# Shaping a helical minibinder against a Desulfosarcina glycosyl transferase

## The starting design and how it sits

The starting design is a 77-residue helical minibinder, and its target is a glycosyl transferase family 1 domain-containing protein from Desulfosarcina.

Target sequence: MKKYALSTGYASNRISIVPNGIANDWLIEKIDFKKPSGRLLYVGRLSKIKGIHNIIMSLHYLQKCYTEDIVLTIIGSGDQDYIAYLKSLITRYNLMKTVRFQGKLSYQDLKYIYTQHDLLIVSSIYQEPFGLILIEAMSRGLPVIASDIGGPSEIVEDQITGLLYSPDDPKDLAKKIEYILTDHTLYNTIRKNALSKVKQHYLIDKVAIKIEQTLHGLIKNNKHESETIS

Starting binder sequence: SSFPEQLAALILLIFSFRRQLKRRRREAEEGGDEAAAAAISAILARVERLMGQAEELFRSLSPDQQREVRRLLREAQ

Modelled complex:
């Protein structure tokens, strides 16, 4: 990741200043109170820059201080050398019954998977444009812990619509996982606030309407300026 | 920000949004979700009309302003 992308929140090879949007039918109808049971989720490419190894390391710390059962489901595909490394960490930490690799899923299967879990973890080490997975989870009532880097930190408001943890820091990640899983009021408040934020800002039709309003404003201002001057 | 800057930013937003919608429509089609694909197609039609209006606004600008918009669009890619 280039220095410019980290300092400005842009990924240099994917520079785009475009809000992501989600279809209305992704919105969960109601946030009912939920007692989480430690079902953690990762969705994305399996590569070093996505930092999945930090999630696995965080589970090692959680084994020492958290007494409830934890399961991590990993959805995605990627670099076989990196996957082999992840599996070596899982073996070393005796996490073979805790971590499951599920492969890639379709867009529609993901819609339902989000509701079958308790917490999404976004573990990227470097700045990248990343909002679709976050917005999807938030729309399904799944709270998010994300790295405190650009992209994710532009969508997640810490302790309000999700939690942020120090990038590349598995000990801090473990603390944030324990925190949100044990404070059920915070857990459910975050779910409610995140859904509200998606409804307000990240629906595809609202994005289209805002684009239209902005364009029509520019057209109006151009006509007014032309009539006034000429 | 200047009028050329505002128009360039809006054009970039429309391009990126259209690209995202096309990708999502393909994913819905591959997943057999005909209703989602149709809903996305309706939004795409609206976006195409907005692109046409943005192009018309661009053509109404002075040559200097058009040059500035083109420069900003190229720099963003």
């Amino acid at each position: 990741m280039k220095k410019y992308a980290l300092s400005t929140g842009y990924a240099s090879n994917r520079i785009s200043i475009v809000p992501n949007g989600i279809a209305n039918d992704w919105l969960i109808e109601k946030i009912d109170f939920k007692k989480p049971s430690g079902r953690l989720l990762y969705v994305g490419r399996l590569s070093k820059i996505k930092g999945i190894h930090n999630i696995i390391m965080s589970l090692h710390y959680l084994q020492k201080c958290y007494t409830e059962d934890i399961v991590l489901t990993i959805i995605g595909s990627g670099d076989q050398d990196y996957i082999a490394y992840l599996k070596s960490l899982i073996t070393r930490y005796n996490l073979m019954k805790t971590v499951r690799f599920q492969g890639k899923l379709s867009y529609q299967d993901l819609k339902y998977i989000y509701t079958q879990h308790d917490l999404l973890i976004v573990s990227s080490i470097y700045q990248e444009p990343f909002g679709l997975i976050l917005i999807e989870a938030m729309s399904r009532g799944l709270p998010v812990i994300a790295s405190d880097i650009g992209g994710p930190s532009e969508i997640v408001e810490d302790q309000i619509t999700g939690l942020l943890y120090s990038p590349d820091d598995p000990k801090d990640l473990a603390k944030k996982i324990e925190y949100i899983l044990t404070d059920h009021t915070l857990y459910n408040t975050i779910r409610k606030n995140a859904l509200s934020k998606v409804k307000q800002h990240y629906l595809i039709d609202k994005v289209a309407i805002k684009i239209e309003q902005t364009l029509h404003g520019l057209i109006k201002n151009n006509k007014h300026e032309s009539e006034t001057i000429s | 920000s200047s009028f050329p800057e505002q128009l360039a930013a809006l054009i970039l937003l429309i391009f990126s949004f259209r690209r995202q919608l096309k990708r999502r429509r393909r994913e819905a089609e591959e997943g057999g979700d005909e209703a989602a694909a149709a809903a996305i197609s309706a939004i795409l039609a609206r976006v195409e009309r907005l692109m046409g209006q943005a192009e018309e606004l661009f053509r109404s600008l002075s040559p200097d302003q058009q040059r500035e918009v083109r420069r900003l669009l190229r720099e963003a890619q």

Every structure and every effect on binding described here comes from computation rather than experiment.

The binder lays two helices along the target helix spanning Ile204 to Asn222. Binder Phe3, Leu10, Ile14, Phe17 and Leu21 in helix 1, with Ile43, Leu50 and Leu57 in helix 2, cover its largely hydrophobic face. Binder Arg46 forms a salt bridge with target Glu212, while binder Gln20 and Arg24 hydrogen-bond to the target loop containing Asn20 and Gly21.

Each candidate mutates the current lead, the best binder design so far, and is compared with it.

## Leu13→Phe/Gln53→Phe

Leu13→Phe/Gln53→Phe is predicted to be deleterious. In the starting design, Leu13 rests against target Val18, Pro19 and Ile211, and Gln53 hydrogen-bonds to target His216. The candidate cannot be placed reliably, so its contacts are unknown. Crowding at position 13 or the missing amide at 53 could be responsible. The starting design remains the current lead.

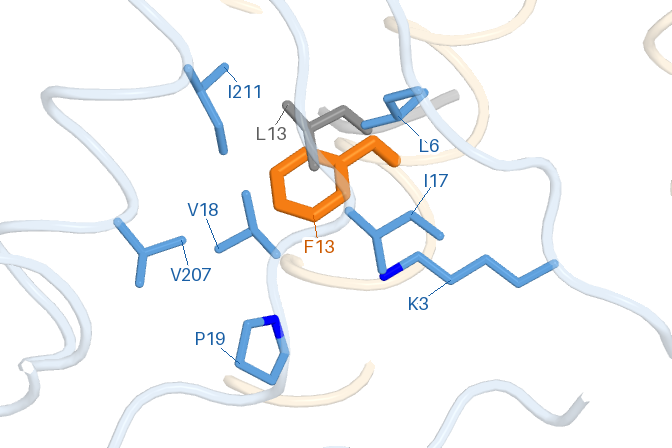
Leu13→Phe beside target Val18, Pro19 and Ile211, with the old side chain gray, the new one orange and target residues blue. Each close-up shows one of several predicted models, with close polar atoms joined by dashes; the text goes by what most predictions agree on, which may be fewer bonds.

## Ala39→Gln/Ile40→Val

With Ala39→Gln/Ile40→Val, the design is a better predicted binder. Neither helix 2 position engages the target consistently beforehand. Gln39 now hydrogen-bonds to target Asn24 and lies against target Ile204, which Val40 just grazes. The longer, polar side chain at 39 plausibly bridges a gap that alanine cannot, although the binder also shifts and the mutations are not separated. Both are carried forward.

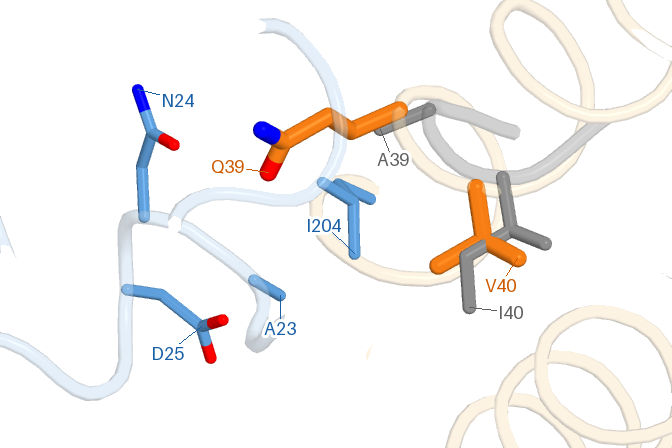
Ala39→Gln/Ile40→Val near target Ala23, Asn24 and Ile204.

## Arg24→Gln/Leu57→Phe

Arg24→Gln/Leu57→Phe is expected to help. In the current lead, Arg24 contacts target Tyr107 and Leu132 and forms a salt bridge with target Glu136. Gln24 trades these for a hydrogen bond to the backbone of target Gly21. Phe57 meets the same target residues as leucine: Leu218, Ile219 and Asn222. A neutral amide may be cheaper to bury than a charge, or the ring may cover its patch more fully. Both mutations join the current lead.

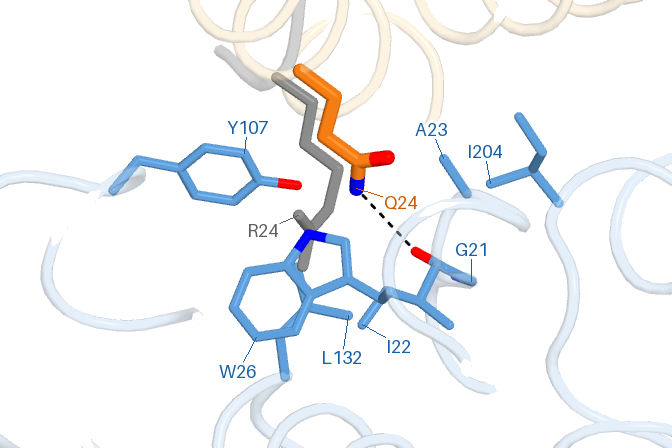
Arg24→Gln with target Gly21, Tyr107 and Leu132.

## Gln6→His/Leu10→Ala

Gln6→His/Leu10→Ala is predicted to be neutral. His6 leans on target Leu218 as glutamine does. Leu10 sits against target Thr214, Leu215 and Leu218, whereas Ala10 scarcely reaches the last of these. The contacts do not explain why so much packing can go without a clear cost. Neither mutation is kept.

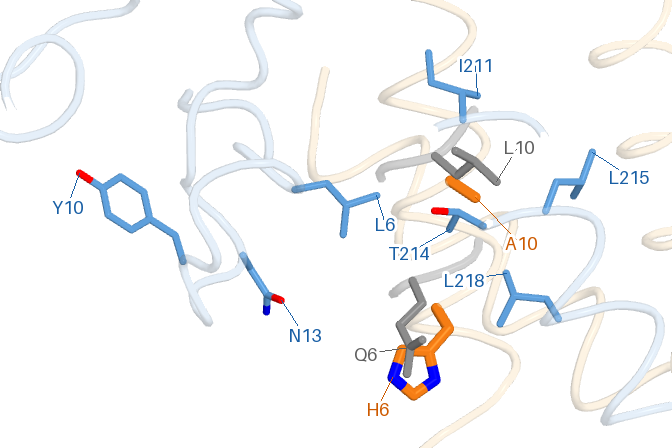
Gln6→His/Leu10→Ala near target Thr214, Leu215 and Leu218.

## Ile43→Leu/Gln77→Phe

The Ile43→Leu/Gln77→Phe candidate is a poorer predicted binder and is set aside. Position 43 touches target Ile204 and Asp205 with either side chain, and the binder's terminal residue 77 has no lasting target contact in either form. Leucine's different branching may fit less well, but the contacts alone offer no explanation.

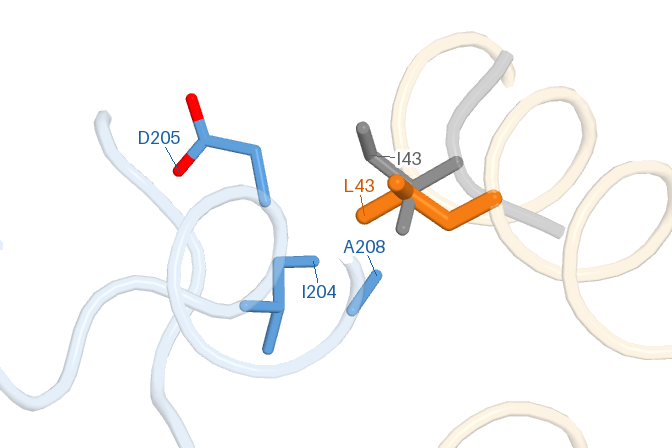
Ile43→Leu beside target Ile204, Asp205 and Ala208.

## Leu10→Ile/Leu13→Ala/Ile43→Val

Leu10→Ile/Leu13→Ala/Ile43→Val is predicted to be beneficial. Ile10 keeps target Thr214 and Leu215 and exchanges target Leu218 for Ile211. Ala13 gives up leucine's contacts with target Tyr10, Val18 and Ile211 and only brushes target Pro19. Val43 retains target Ile204 and Asp205.

Smaller side chains may let the helices settle more comfortably, consistent with binder Leu7 now reaching target Leu218 and binder Gln24 reaching target Leu132. No single mutation can take the credit, and all three are carried forward.

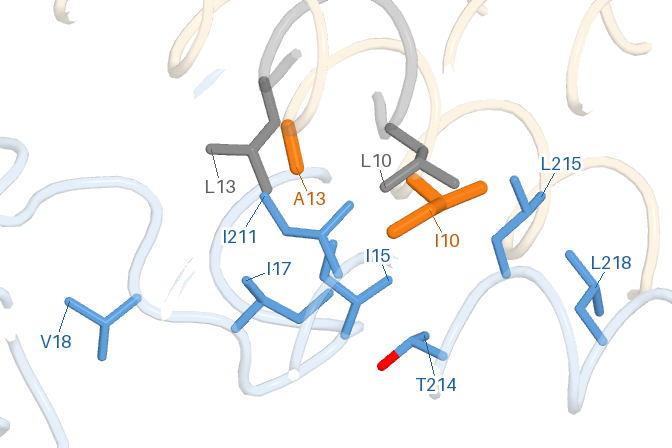
Leu10→Ile/Leu13→Ala with target Val18, Ile211, Thr214 and Leu215.

## Gln20→Lys/Gly31→Ala

Gln20→Lys/Gly31→Ala leaves predicted binding about the same. Lys20 preserves the hydrogen bond to target Asn20 but loses glutamine's contacts with target Gly21 and Leu132. Ala31 sets a methyl group against target Tyr107 and Gln108, where glycine makes little contact. Gain and loss may cancel, and the current lead stands.

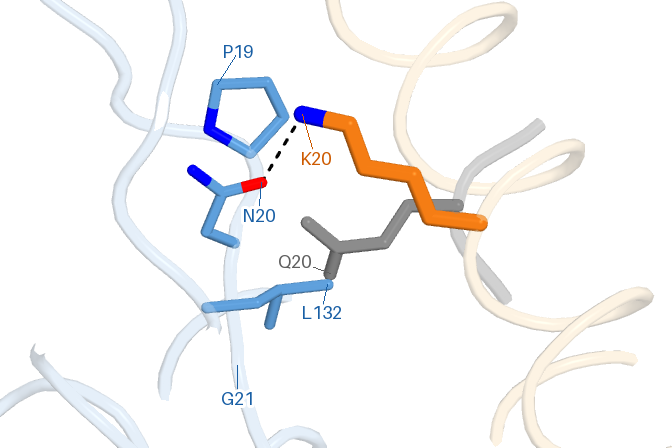
Gln20→Lys near target Asn20, Gly21 and Leu132.

## Gln20→Asn/Leu61→Ile/Gln65→Arg

Together, Gln20→Asn/Leu61→Ile/Gln65→Arg is expected to hurt. Binder Asn20, one methylene shorter than glutamine, still touches target Asn20 but hydrogen-bonds to neither it nor target Gly21. In the binder's loop, Ile61 loses a glancing contact with target Asn222, while Arg65 in helix 3 gains one. The missing hydrogen bonds seem the likeliest cause. The candidate is dropped.

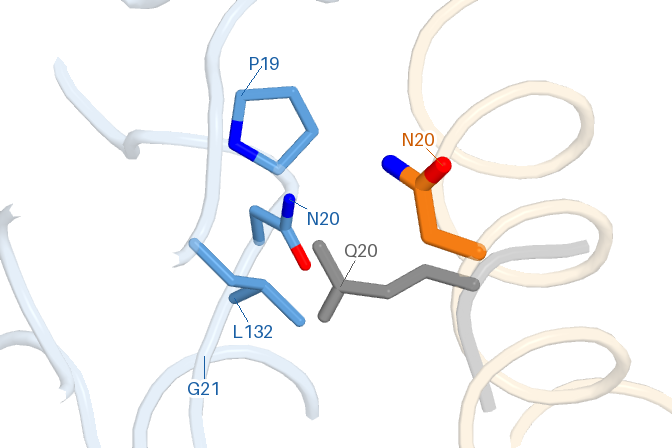
Gln20→Asn beside target Pro19, Asn20 and Gly21.

## Ser16→Gln/Gln20→Ser

Ser16→Gln/Gln20→Ser yields a better predicted binder. Gln16 reaches target Pro19, where serine has no steady partner. Ser20 lets go of target Gly21 and Leu132 but keeps the hydrogen bond to target Asn20, a residue that binder Phe17 now also touches. Comparing serine, lysine and asparagine at position 20 suggests that this bond matters more than side-chain size, though each comes with other mutations. This candidate becomes the current lead.

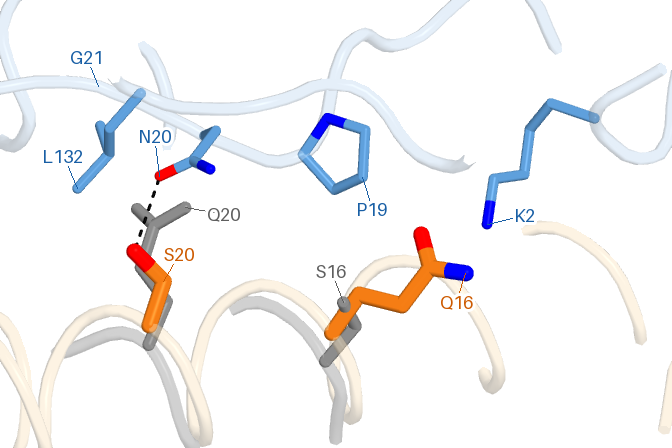
Ser16→Gln/Gln20→Ser with target Pro19, Asn20 and Gly21.

## Leu21→Phe/Gln39→Lys

Leu21→Phe/Gln39→Lys is predicted to be strongly deleterious. Phe21 keeps target Ile204 and adds target Gly21. In the current lead, Gln39 nestles against target Ala23, Asn24 and Ile204, hydrogen-bonding to both the backbone and side chain of that asparagine. Lys39 merely skims target Ile204. An amide can donate and accept hydrogen bonds while lysine only donates, which may explain the loss, although the ring at 21 could contribute. Neither is retained.

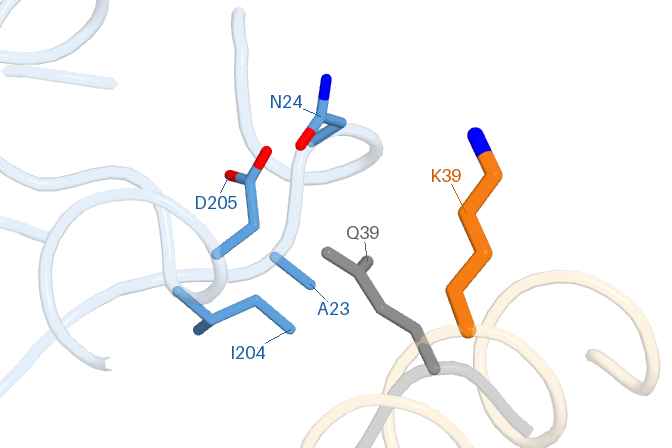
Gln39→Lys near target Ala23, Asn24 and Ile204.

## Leu7→Ile/Asp33→Gln/Val43→Tyr

The Leu7→Ile/Asp33→Gln/Val43→Tyr candidate is a poorer predicted binder. Ile7 largely withdraws from target Leu218. Gln33, in a binder loop, swaps a salt bridge with target Lys111 for packing against target Tyr107 and Gln108. Tyr43 keeps target Ile204 and Asp205, but binder Gln39, a helical turn away, loses a hydrogen bond to target Asn24 and much of its packing. The bulky ring may displace it. The current lead is unchanged.

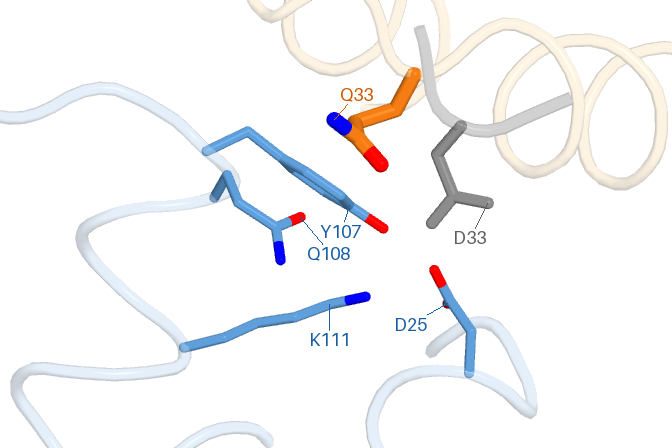
Asp33→Gln among target Asp25, Tyr107, Gln108 and Lys111.

## Glu5→Lys/Leu12→Val

Little change in binding is expected from Glu5→Lys/Leu12→Val. Glu5 lies against target Tyr10, whereas Lys5 grazes target Ser12 and Asn13. Val12 loses leucine's faint contacts with target Lys3 and Leu6. Tolerance of a charge reversal suggests that this edge of helix 1 contributes little. The pair is not kept.

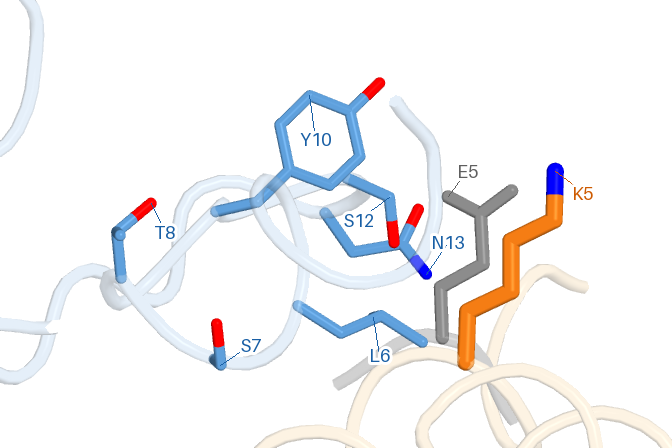
Glu5→Lys near target Tyr10, Ser12 and Asn13.

## Ser2→Thr/Phe3→Leu/Glu27→Asp

Ser2→Thr/Phe3→Leu/Glu27→Asp is predicted to be neutral and is not adopted. Position 2 still lacks a steady partner, Leu3 takes over the ring's contacts with target Leu218 and Asn222, and Asp27 stays against target Tyr107. Each mutation preserves both broad chemistry and partners, which probably accounts for the result.

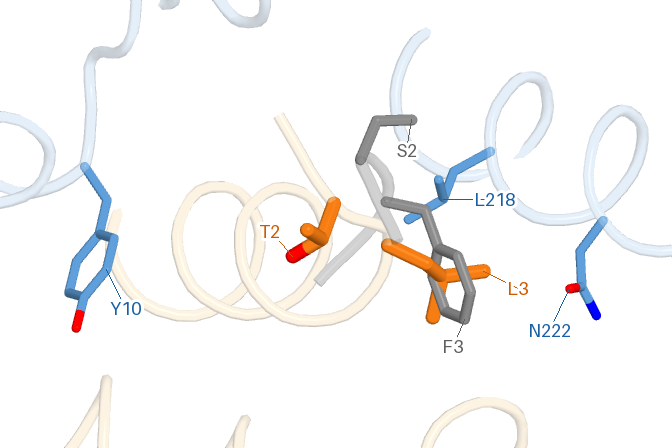
Ser2→Thr/Phe3→Leu with target Tyr10, Leu218 and Asn222.

## Ser2→Val/Phe3→Tyr/Leu61→Ile

Ser2→Val/Phe3→Tyr/Leu61→Ile is expected neither to help nor to hurt. Tyr3 loses phenylalanine's hold on target Leu218 and Asn222, which Val2 now lightly touches, and Ile61 slips away from target Asn222. The packing at position 3 appears dispensable, or perhaps replaceable by its neighbor. The current lead stays.

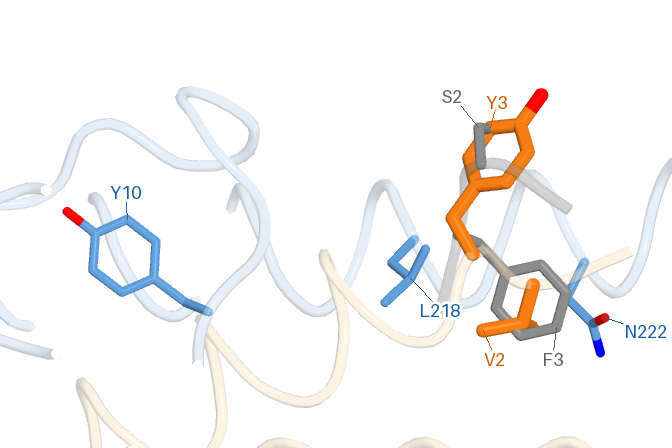
Ser2→Val/Phe3→Tyr beside target Tyr10, Leu218 and Asn222.

## Glu27→Asp/Asp33→Ser

Glu27→Asp/Asp33→Ser gives a comparable predicted binder. The shorter Asp27 loosens its contact with target Tyr107. Asp33 pairs with target Lys111 but also sits near the like charge of target Asp25. Ser33 instead hydrogen-bonds to that aspartate and touches target Tyr107. Relief of repulsion may offset the lost salt bridge. Neither mutation is carried forward.

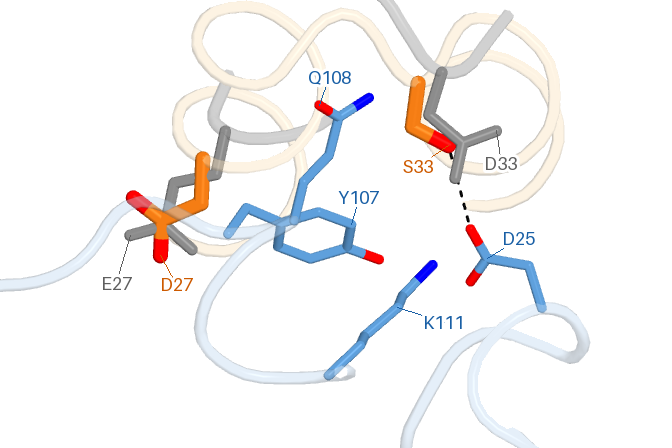
Glu27→Asp/Asp33→Ser near target Asp25, Tyr107 and Lys111.

## Ser2→Ile/Phe3→Asn

Ser2→Ile/Phe3→Asn is predicted to be neutral. Polar Asn3 leaves target Leu218 and Asn222, while Ile2, unlike serine, settles against target Leu218. One hydrophobic side chain may simply be standing in for another. The current lead is retained.

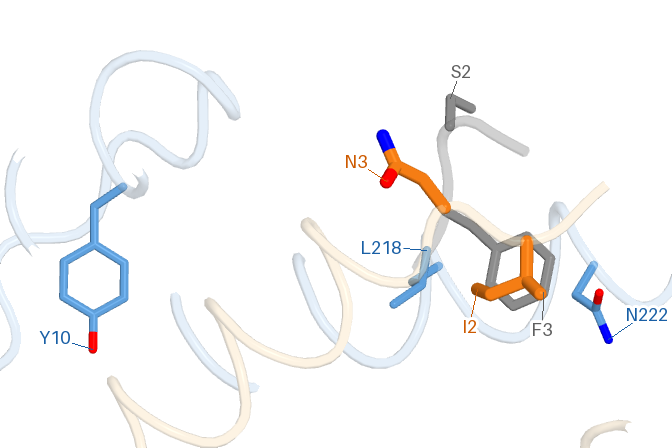
Ser2→Ile/Phe3→Asn with target Tyr10, Leu218 and Asn222.

## The final design

The best design overall is the Ser16→Gln/Gln20→Ser candidate, a far better predicted binder than the start, with a confidently modelled interface. In full, it carries Leu10→Ile/Leu13→Ala/Ser16→Gln/Gln20→Ser/Arg24→Gln/Ala39→Gln/Ile40→Val/Ile43→Val/Leu57→Phe.

Final binder sequence: SSFPEQLAAIILAIFQFRRSLKRQRREAEEGGDEAAAAQVSAVLARVERLMGQAEEFFRSLSPDQQREVRRLLREAQ

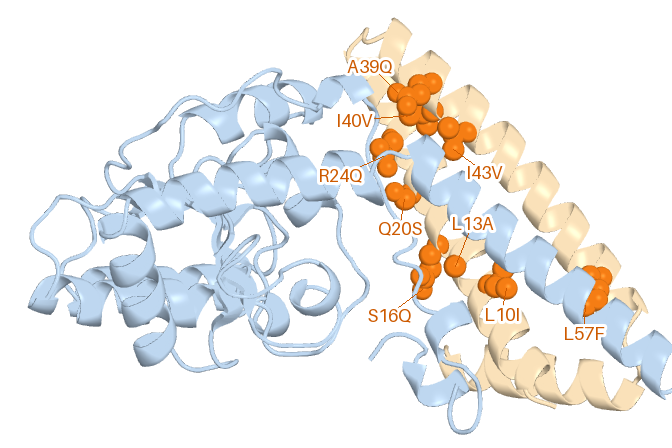
The final complex, with the target pale blue, the binder pale orange and side chains that differ from the start as orange spheres.

## What this target wants from a binder

The predictions favor hydrophobic cover along the target helix from Ile204 to Asn222, supplied by binder Ile10, Ile14, Phe17, Leu21, Val40, Val43 and Phe57. Alongside it, binder Arg46 pairs with target Glu212 and binder Gln53 with target His216. Binder positions 14, 17 and 46 are never varied, so their roles rest on modelled contacts alone.

Along target Pro19 to Asn24, the predictions favor uncharged polar side chains. Binder Gln16 covers target Pro19, while binder Ser20, Gln24 and Gln39 hydrogen-bond to target Asn20, Gly21 and Asn24, respectively. Compact residues are favored at binder positions 13 and 43, and positions 2, 3, 5 and 27 appear permissive.

Because mutations come in groups, the warnings are inferences. The predictions disfavor phenylalanines at binder positions 13 and 53 together, leucine or tyrosine at 43, and a residue at 20 that loses its hydrogen bond to target Asn20. Above all, they disfavor lysine at 39 paired with phenylalanine at 21, which leaves target Asn24 without its glutamine partner.